The target was a MAGE domain-containing protein from Laurasiatheria.

Target sequence: MPTIGLLMILLRLIFMKGNSIKETEIWDFLRRLGVHPTKKHLVFRDPKKLITEDVVRQRYLDYWCILHTEPVDYKLQWGPRSNLETSKMKVLKFMAKIYNQDPKDWPAQYREALADEEARARPQPVGPTPATAPASTPSPVS

Starting minibinder sequence: SLLEEMEESLREGEREGFPRRFVEAFREYVERARRNGDSPEALEEYAAMNLFFKLDVIEWVERRRQ

Predicted structure:
């Protein structure tokens, strides 16, 4: 199983960047954190494989090709398993617990996590979507 | 080594003015890493803590630049 700590970092990075991030951008962050794609890590061993294969296969992250990039680049976002098993607030609470601190000590992230909680708690409008909550697809198809 | 990486992370956080309460919490993990060094689970925990601390320092710096 990949380390829970690294997955939580990836999930946090993704929500910091607006719910998706380019692979090139995520590696820019990870290199600054001391995690290199082409170097074995003392703890995480093979970070490239862990991030682009292991957690993607387990459906924790989605990983897909961006059209019209040169060289080819990819995007990452929260996968369906991450969206079911955790949330922005839970990620922030995990971090706060590690520091033995309050999530409110990160005010911008706390505000976004509260907004995410509110969005998750609101029921969808019954049947057709109202004008203020436009449906991406007009059909309630299976 | 992980211990050297964690100590470097501490220096960076202090240099950037990261809040003392977070620096002190992370310093405690550096001390635990020095005492306990070889346990596989402890090593993973300390590496994760190092990544979280560094990310928080990066965000601190980015916020101040805006």
């Amino acid at each position: 199983m990949p380390t829970i700590g690294l997955l939580m970092i990836l999930l946090r990075l993704i929500f910091m960047k607006g719910n998706s991030i380019k692979e090139t951008e995520i590696w820019d962050f990870l290199r600054r954190l001391g995690v290199h794609p082409t170097k074995k890590h003392l703890v995480f061993r093979d970070p490239k494989k862990l991030i682009t294969e292991d957690v993607v296969r387990q459906r924790y992250l989605d990983y897909w090709c961006i059209l019209h990039t040169e060289p080819v680049d990819y995007k990452l976002q929260w996968g369906p398993r991450s969206n079911l098993e955790t949330s922005k607030m839970k990620v922030l609470k995990f971090m706060a617990k590690i520091y033995n601190q309050d999530p409110k000590d990160w005010p911008a992230q706390y505000r976004e996590a509260l907004a995410d909680e509110e969005a998750r708690a609101r029921p969808q409008p019954v049947g057709p979507t109202p004008a203020t909550a436009p449906a991406s697809t007009p059909s309630p198809v299976s | 080594s992980l211990l050297e990486e964690m100590e470097e992370s501490l220096r960076e956080g202090e240099r950037e003015g990261f809040p003392r309460r977070f620096v002190e919490a992370f310093r405690e993990y550096v001390e635990r890493a020095r005492r306990n060094g070889d346990s596989p689970e402890a090593l993973e925990e300390y590496a994760a803590m190092n990544l979280f601390f560094k990310l928080d320092v990066i965000e601190w710096v980015e916020r101040r630049r805006q």

Every structure described here, and every gain, loss or tie in binding, was computed rather than measured.

## Variant 1

The binder with F22->L + A47->V + D56->A was predicted to roughly match the starting design, which was retained. A56 gave up a salt bridge to target R12 and hydrogen bonds to target Y99 and W106. L22 lay against target Y99, while V47 kept the same neighbours as the alanine. The binder shifted, and new hydrogen bonds from its E59 and R63 to target Y99 and Q101 may have offset the losses.

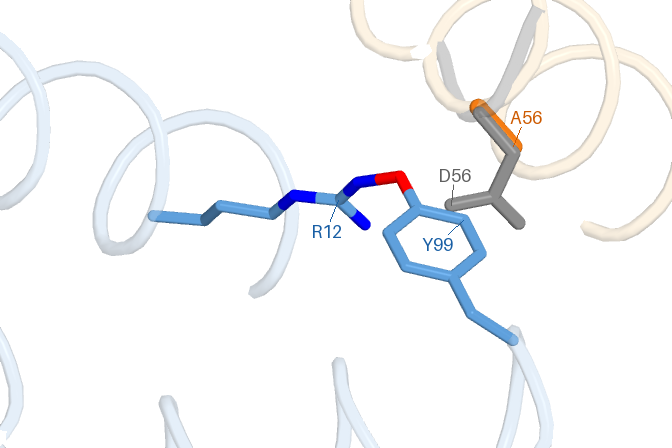
D56->A near target R12 and Y99, with the old binder laid onto the new pose, the old side chain gray, the new one orange and target residues blue. These views use one predicted model apiece and draw its polar contacts as dashes; the text goes by what most predictions agree on, which may be fewer bonds.

## Variant 2

The F22->Y mutant was expected to bind far more avidly than the starting design and became the best design so far. In helix 2, F22 had rested against target Q101, D105 and W106. Tyrosine instead contacted target Y99 and Q101 and hydrogen-bonded to Q101. Its hydroxyl probably suited this partly polar patch, adding a polar link while preserving an aromatic surface.

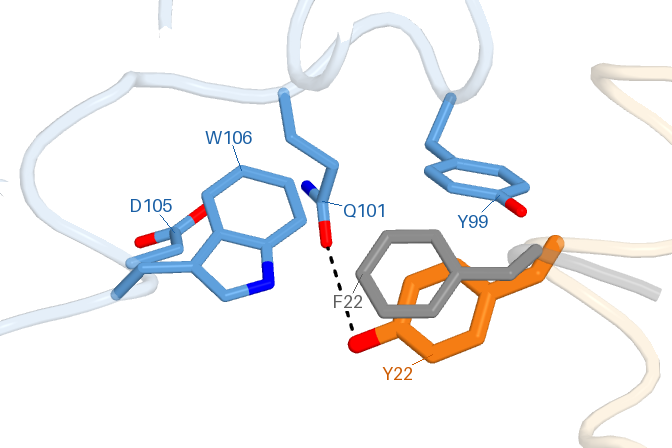
F22->Y with target Y99, Q101, D105 and W106.

## Variant 3

The computed verdict on Y22->F + S39->T + E59->Q was reduced binding relative to the best design so far. F22 still touched target Y99 and Q101 but could not form the hydrogen bond, the likeliest cause given variant 2. Q59 gained a hydrogen bond to target R12, and binder loop position 39 made no lasting contact with either side chain.

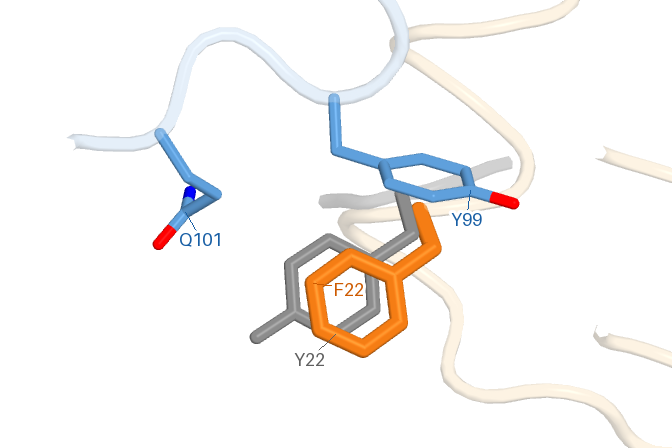
Y22->F beside target Y99 and Q101.

## Variant 4

The predicted binding outcome for E44->M + K54->A + L55->F, against the best design so far, was a loss. All three sat in helix 3. M44 traded target T3 for M1, and A54 lost the lysine's hydrogen bond to the backbone of target L33. F55 added target I9 and M16 to the leucine's contacts, but any benefit from that wider hydrophobic reach did not rescue the combination.

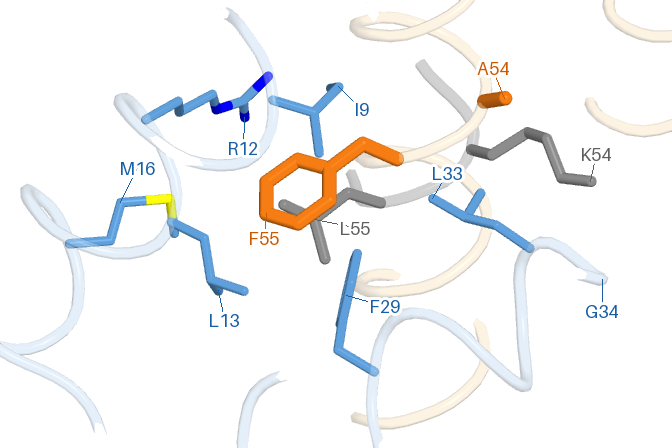
L55->F and K54->A among target I9, R12, L13, M16, F29 and L33.

## Variant 5

As modelled, E5->S + F26->M + K54->M made binding much weaker than in the best design so far. M54 stayed against target L33 but lacked an amine to hydrogen-bond to its backbone. Binder positions 5 and 26 lost only glancing contacts, while binder Y29 and E45 let go of target K97. The loss of polar links at both sites may have mattered, though no substitution was isolated.

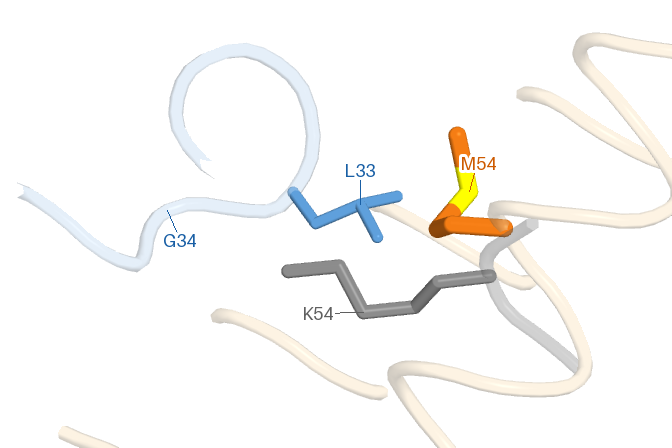
K54->M next to target L33 and G34.

## Variant 6

Following Y22->S + F52->Q + E62->S, the binder was predicted to bind less tightly than the best design so far. F52, in helix 3, had occupied a largely hydrophobic pocket formed by target M8, I9, R12, F94, M95 and I98. Glutamine hydrogen-bonded to R12 there but lost M8 and I98. S22 no longer reached target Q101, and S62 dropped the salt bridge to target R32, so each substitution could have contributed.

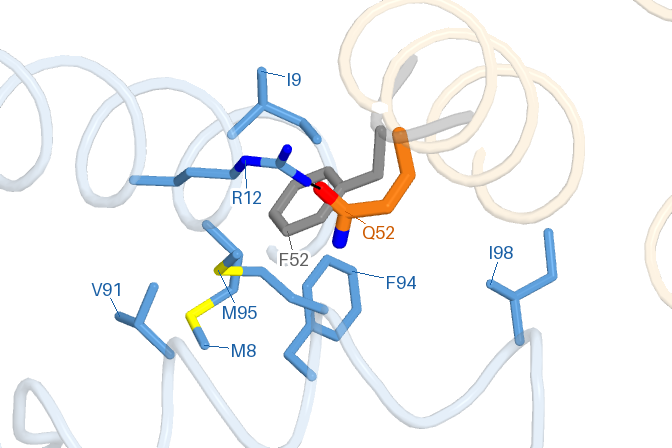
F52->Q among target M8, I9, R12, F94, M95 and I98.

## Variant 7

The binder with F52->I fell far short of the best design so far in predicted binding. Isoleucine retained target R12, F94 and I98 but lost M8, I9 and M95, and binder K54 lost its hydrogen bond to target L33. Hydrophobicity alone was apparently insufficient: the shorter, branched side chain did not span the pocket as the phenyl ring had.

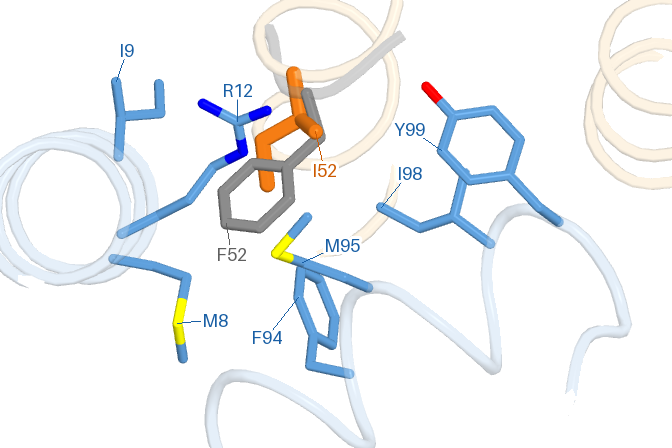
F52->I with target M8, I9, R12, F94, M95 and I98.

## Variant 8

The R21->I + E45->D + L51->M mutant was expected to bind much less avidly than the best design so far. I21 picked up target Q101, and M51 added target L33 and V35. However, D45 lost the glutamate's contact with target F94 and its salt bridge to K97, and binder Y29 also left target K97. Aspartate preserved the charge but was probably too short to deliver it.

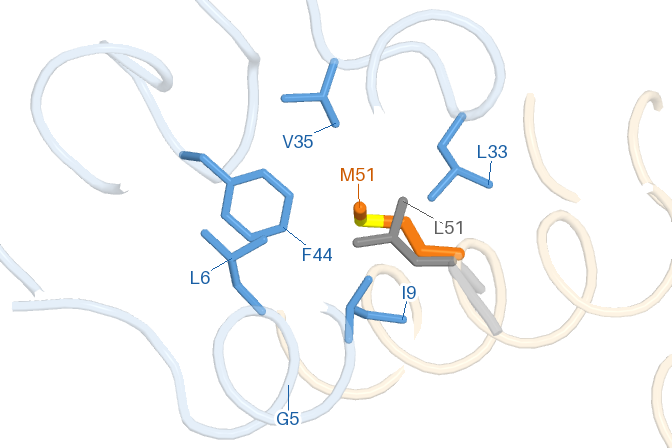
L51->M near target I9, L33, V35 and F44.

## Variant 9

For Y29->T + K54->G + E59->M, the modelled verdict was sharply reduced binding compared with the best design so far. T29 lost the tyrosine's hold on target K97 and I98, and G54 lost the hydrogen bond to target L33. Glycine may also have destabilized helix 3. M59 reached target M16, but the binder shifted and its E45 separated from target F94 and K97.

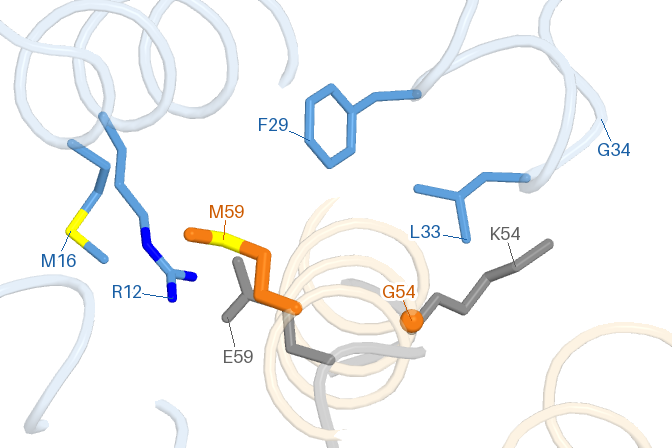
E59->M and K54->G with target R12, M16, F29 and L33.

## Variant 10

Set against the best design so far, the computed outcome for E44->L was a loss of binding. Glutamate had lain against target T3 and I4, where a target helix began, whereas leucine touched only target M1. Binder K54 also lost its hydrogen bond to target L33. The exposed backbone amides at the start of a helix tend to favor acidic partners, which could explain this result and would fit M44 in variant 4.

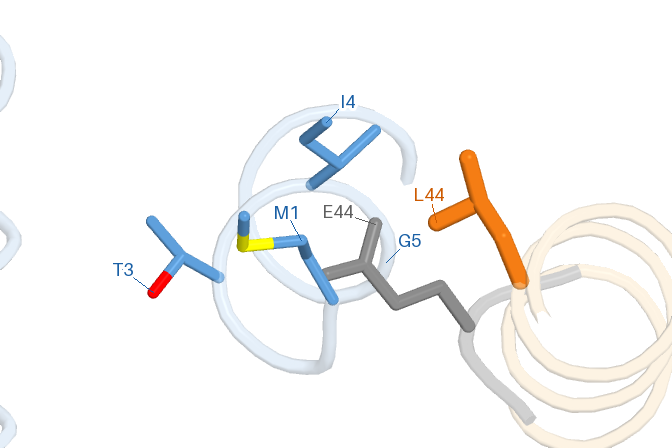
E44->L beside target M1, T3, I4 and G5.

## Variant 11

On this prediction, S1->V made binding far weaker than in the best design so far. The binder's first residue had only grazed target L42, and valine made no persistent contact. Elsewhere, binder Y29 lost its packing against target K97. These small changes did not explain so large a drop.

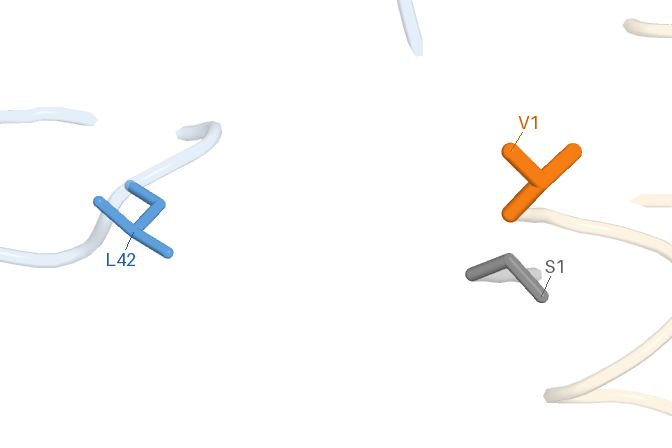
S1->V and target L42.

## Variant 12

Following Y29->K + E44->D + I58->M, the binder was predicted to bind more tightly, and all three joined Y22 in the best design so far. K29 kept the hydrogen bond to the backbone of target K97 and added others to the target's I98 backbone and N100, which binder E28 now also engaged. D44 hydrogen-bonded to the backbone of target I4 and G5, as expected of an aspartate capping a helix. M58 extended beyond target R32 to F29 and L33. Each was a plausible contributor, and their effects could not be separated.

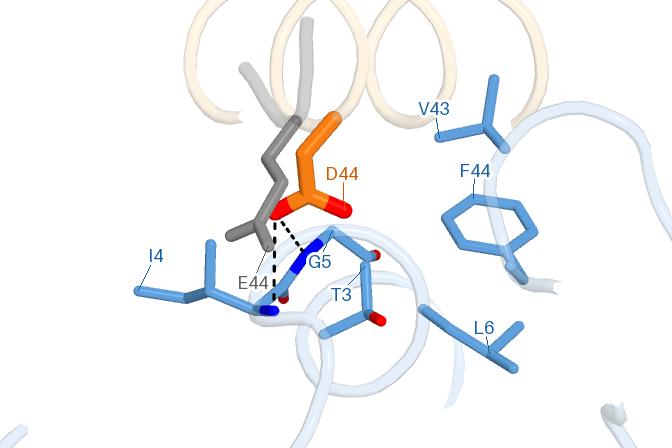
E44->D with target T3, I4, G5, L6, V43 and F44.

## Variant 13

The binder with D44->E + L51->M + D56->E was predicted to underperform the best design so far by a wide margin. E44 lost the hydrogen bonds to target I4 and G5, suggesting that the cap depended on aspartate's shorter reach. M51 kept the leucine's partners, while E56 held the salt bridge to target R12 but moved from Y99 to M95 and W106. Binder E28 and K29 also lost their hydrogen bonds to target N100.

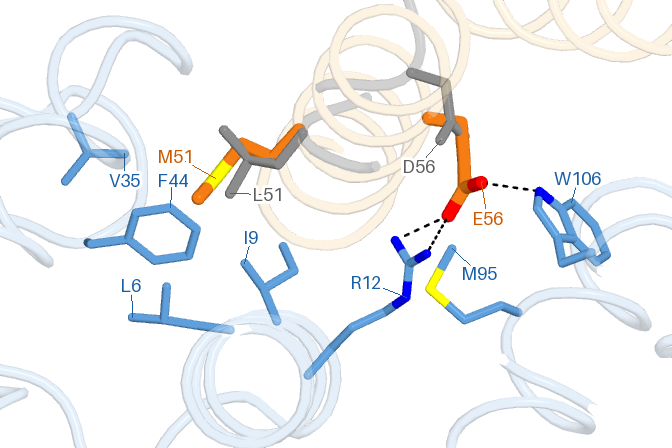
L51->M and D56->E among target I9, R12, V35, F44, M95 and W106.

## Variant 14

The L43->R + F53->Q + E59->R mutant was expected to bind more avidly than the best design so far, and replaced it. R43 only brushed target L42 and V43, and Q53 lay against target Y99 as the phenylalanine had. R59 settled against target M16 but brought its positive charge close to target R12, normally an unfavorable arrangement. The contacts offered no clear reason for the gain.

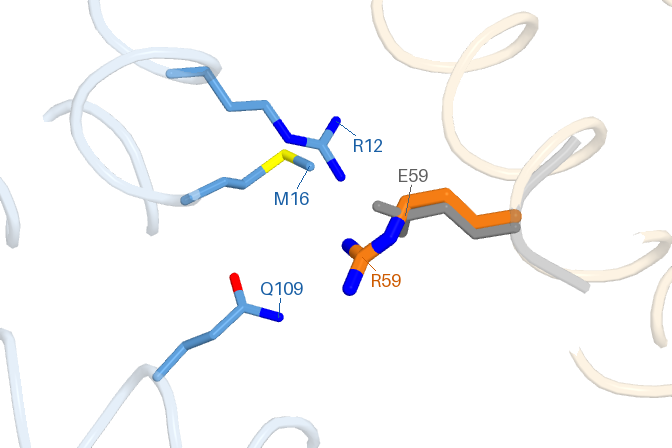
E59->R near target R12, M16 and Q109.

## Variant 15

The predicted verdict on E28->Y + K54->M + M58->D was greatly reduced binding relative to the best design so far. The variant could not be placed reliably, so only the old contacts offered clues. E28 had hydrogen-bonded to target N100 and K54 to the backbone of target L33. M58 had covered target F29 and R32, and a short, charged aspartate was probably a poor partner for that aromatic ring.

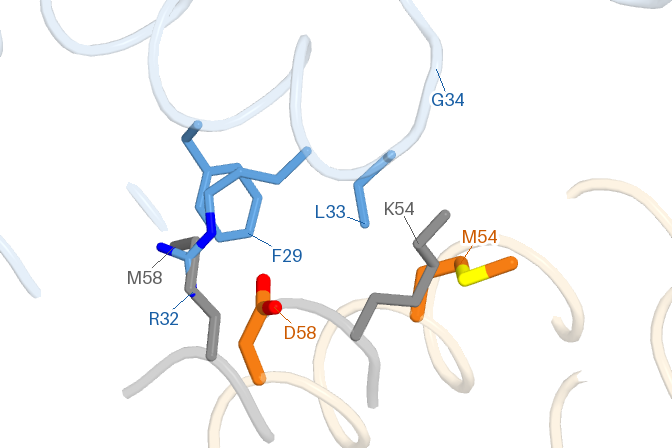
M58->D and K54->M with target F29, R32, L33 and G34.

## Variant 16

The modelled binding outcome for A25->W, compared with the best design so far, was a large loss. In helix 2, the alanine had fitted against target Y99 and N100. With tryptophan, no dependable binding arrangement emerged, most likely because its bulky rings could not fit where a methyl group had sat.

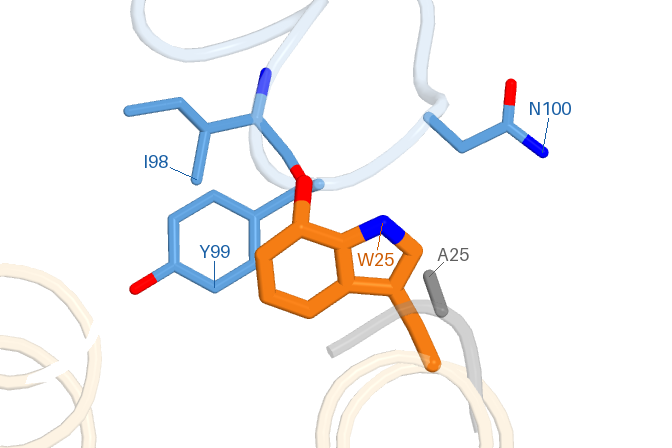
A25->W beside target I98, Y99 and N100.

## Variant 17

As computed, S1->N + A47->M + K54->R made binding much weaker than in the best design so far. N1 lost a faint contact with target L42, M47 stayed on target V43 and F44, and R54 hydrogen-bonded to the backbone of target R32 as well as L33. Elsewhere, binder D44 lost its capping bonds and binder K29 its bond to target I98. The larger M47 may have nudged helix 3 away, but variant 11 made position 1 a suspect too.

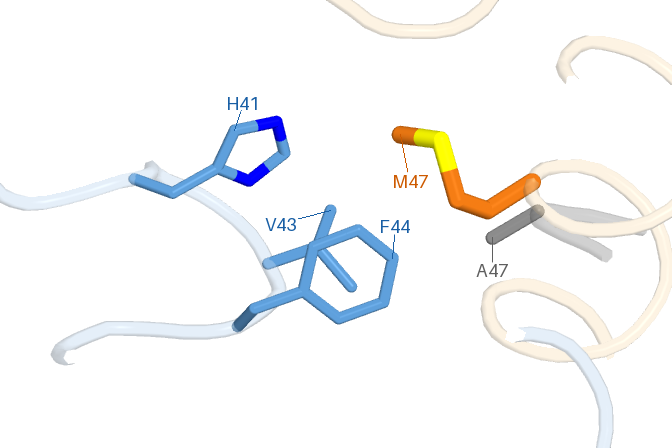
A47->M with target H41, V43 and F44.

## Variant 18

Following L2->Y + F18->W + D56->N, the binder was expected to bind far less tightly than the best design so far, and its position on the target became uncertain. L2 had skimmed target L42 and V43, and loop residue F18 had leaned on target Y99, so larger rings may have crowded either site. N56 removed the charge that had paired with target R12, although variant 1 had tolerated that loss in a different setting.

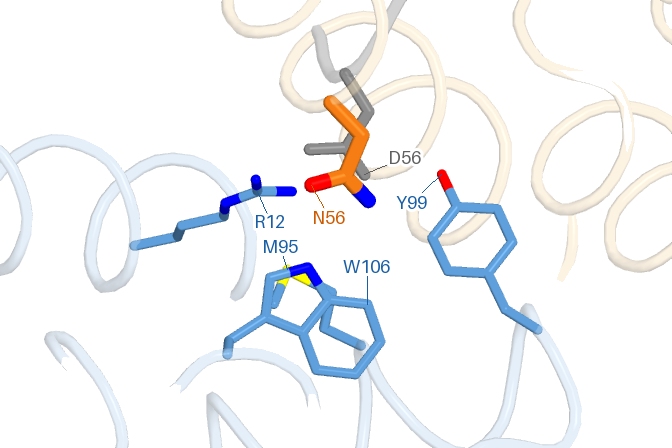
D56->N near target R12, M95, Y99 and W106, with the variant laid onto the earlier design's pose.

## Variant 19

The binder with A25->I was predicted to bind far more weakly than the best design so far, and gave no trustworthy placement. Like tryptophan, isoleucine probably overfilled the alanine's space beside target Y99 and N100. Its branching close to the backbone may also have suited the helix less well.

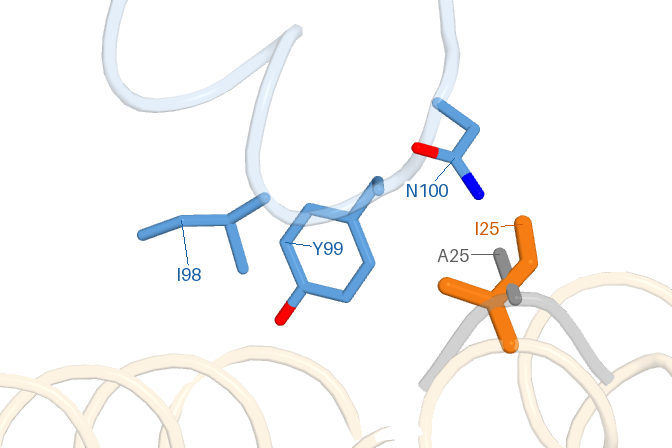
A25->I next to target I98, Y99 and N100.

## The final design and what the predictions favored

The best design overall was variant 14, which carried F22->Y + Y29->K + L43->R + E44->D + F53->Q + I58->M + E59->R and was predicted to bind far better than the starting design, with a confidently modelled interface.

Final sequence: SLLEEMEESLREGEREGFPRRYVEAFREKVERARRNGDSPEARDEYAAMNLFQKLDVMRWVERRRQ

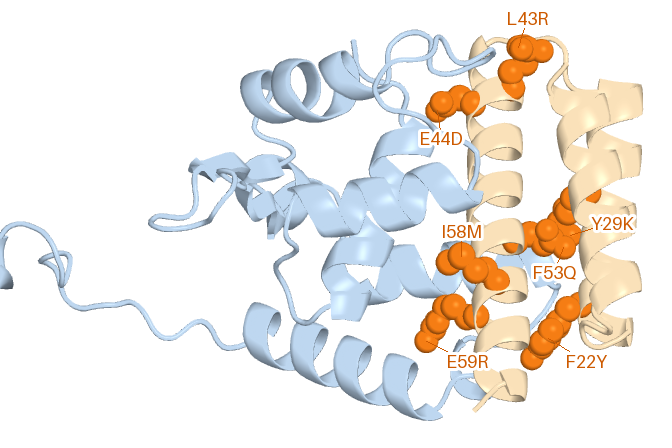
The whole final complex, with the target pale blue, the binder pale orange and side chains that differ from the start shown as orange spheres.

The predictions favored a hydrophobic face on binder helix 3, centred on an aromatic F52 spanning the pocket between target M8 and I9 and target F94, M95 and I98. Binder L51, L55 and M58 extended that face over target F44, L13 and F29. On helix 2, single substitutions supported tyrosine at 22, beside target Y99 and Q101, and a small alanine at 25.

Around this core, the favored design used polar side chains to grip the target's backbone: D44 at target I4 and G5, K29 at target K97 and I98, and K54 at target L33. Binder E45, D56 and E62 paired with target K97, R12 and R32, respectively. Support for most of these was less direct. Every variant replacing K54 fared worse, for example, but each carried other substitutions.

The predictions argued most clearly against bulk at binder position 25, isoleucine in place of the ring at 52, leucine in place of the acid at 44 and, for unexplained reasons, valine at 1. They also suggested caution in swapping one acid for another, since the target's helix start appeared to prefer the short aspartate at 44, while target K97 seemed to need the longer glutamate at 45.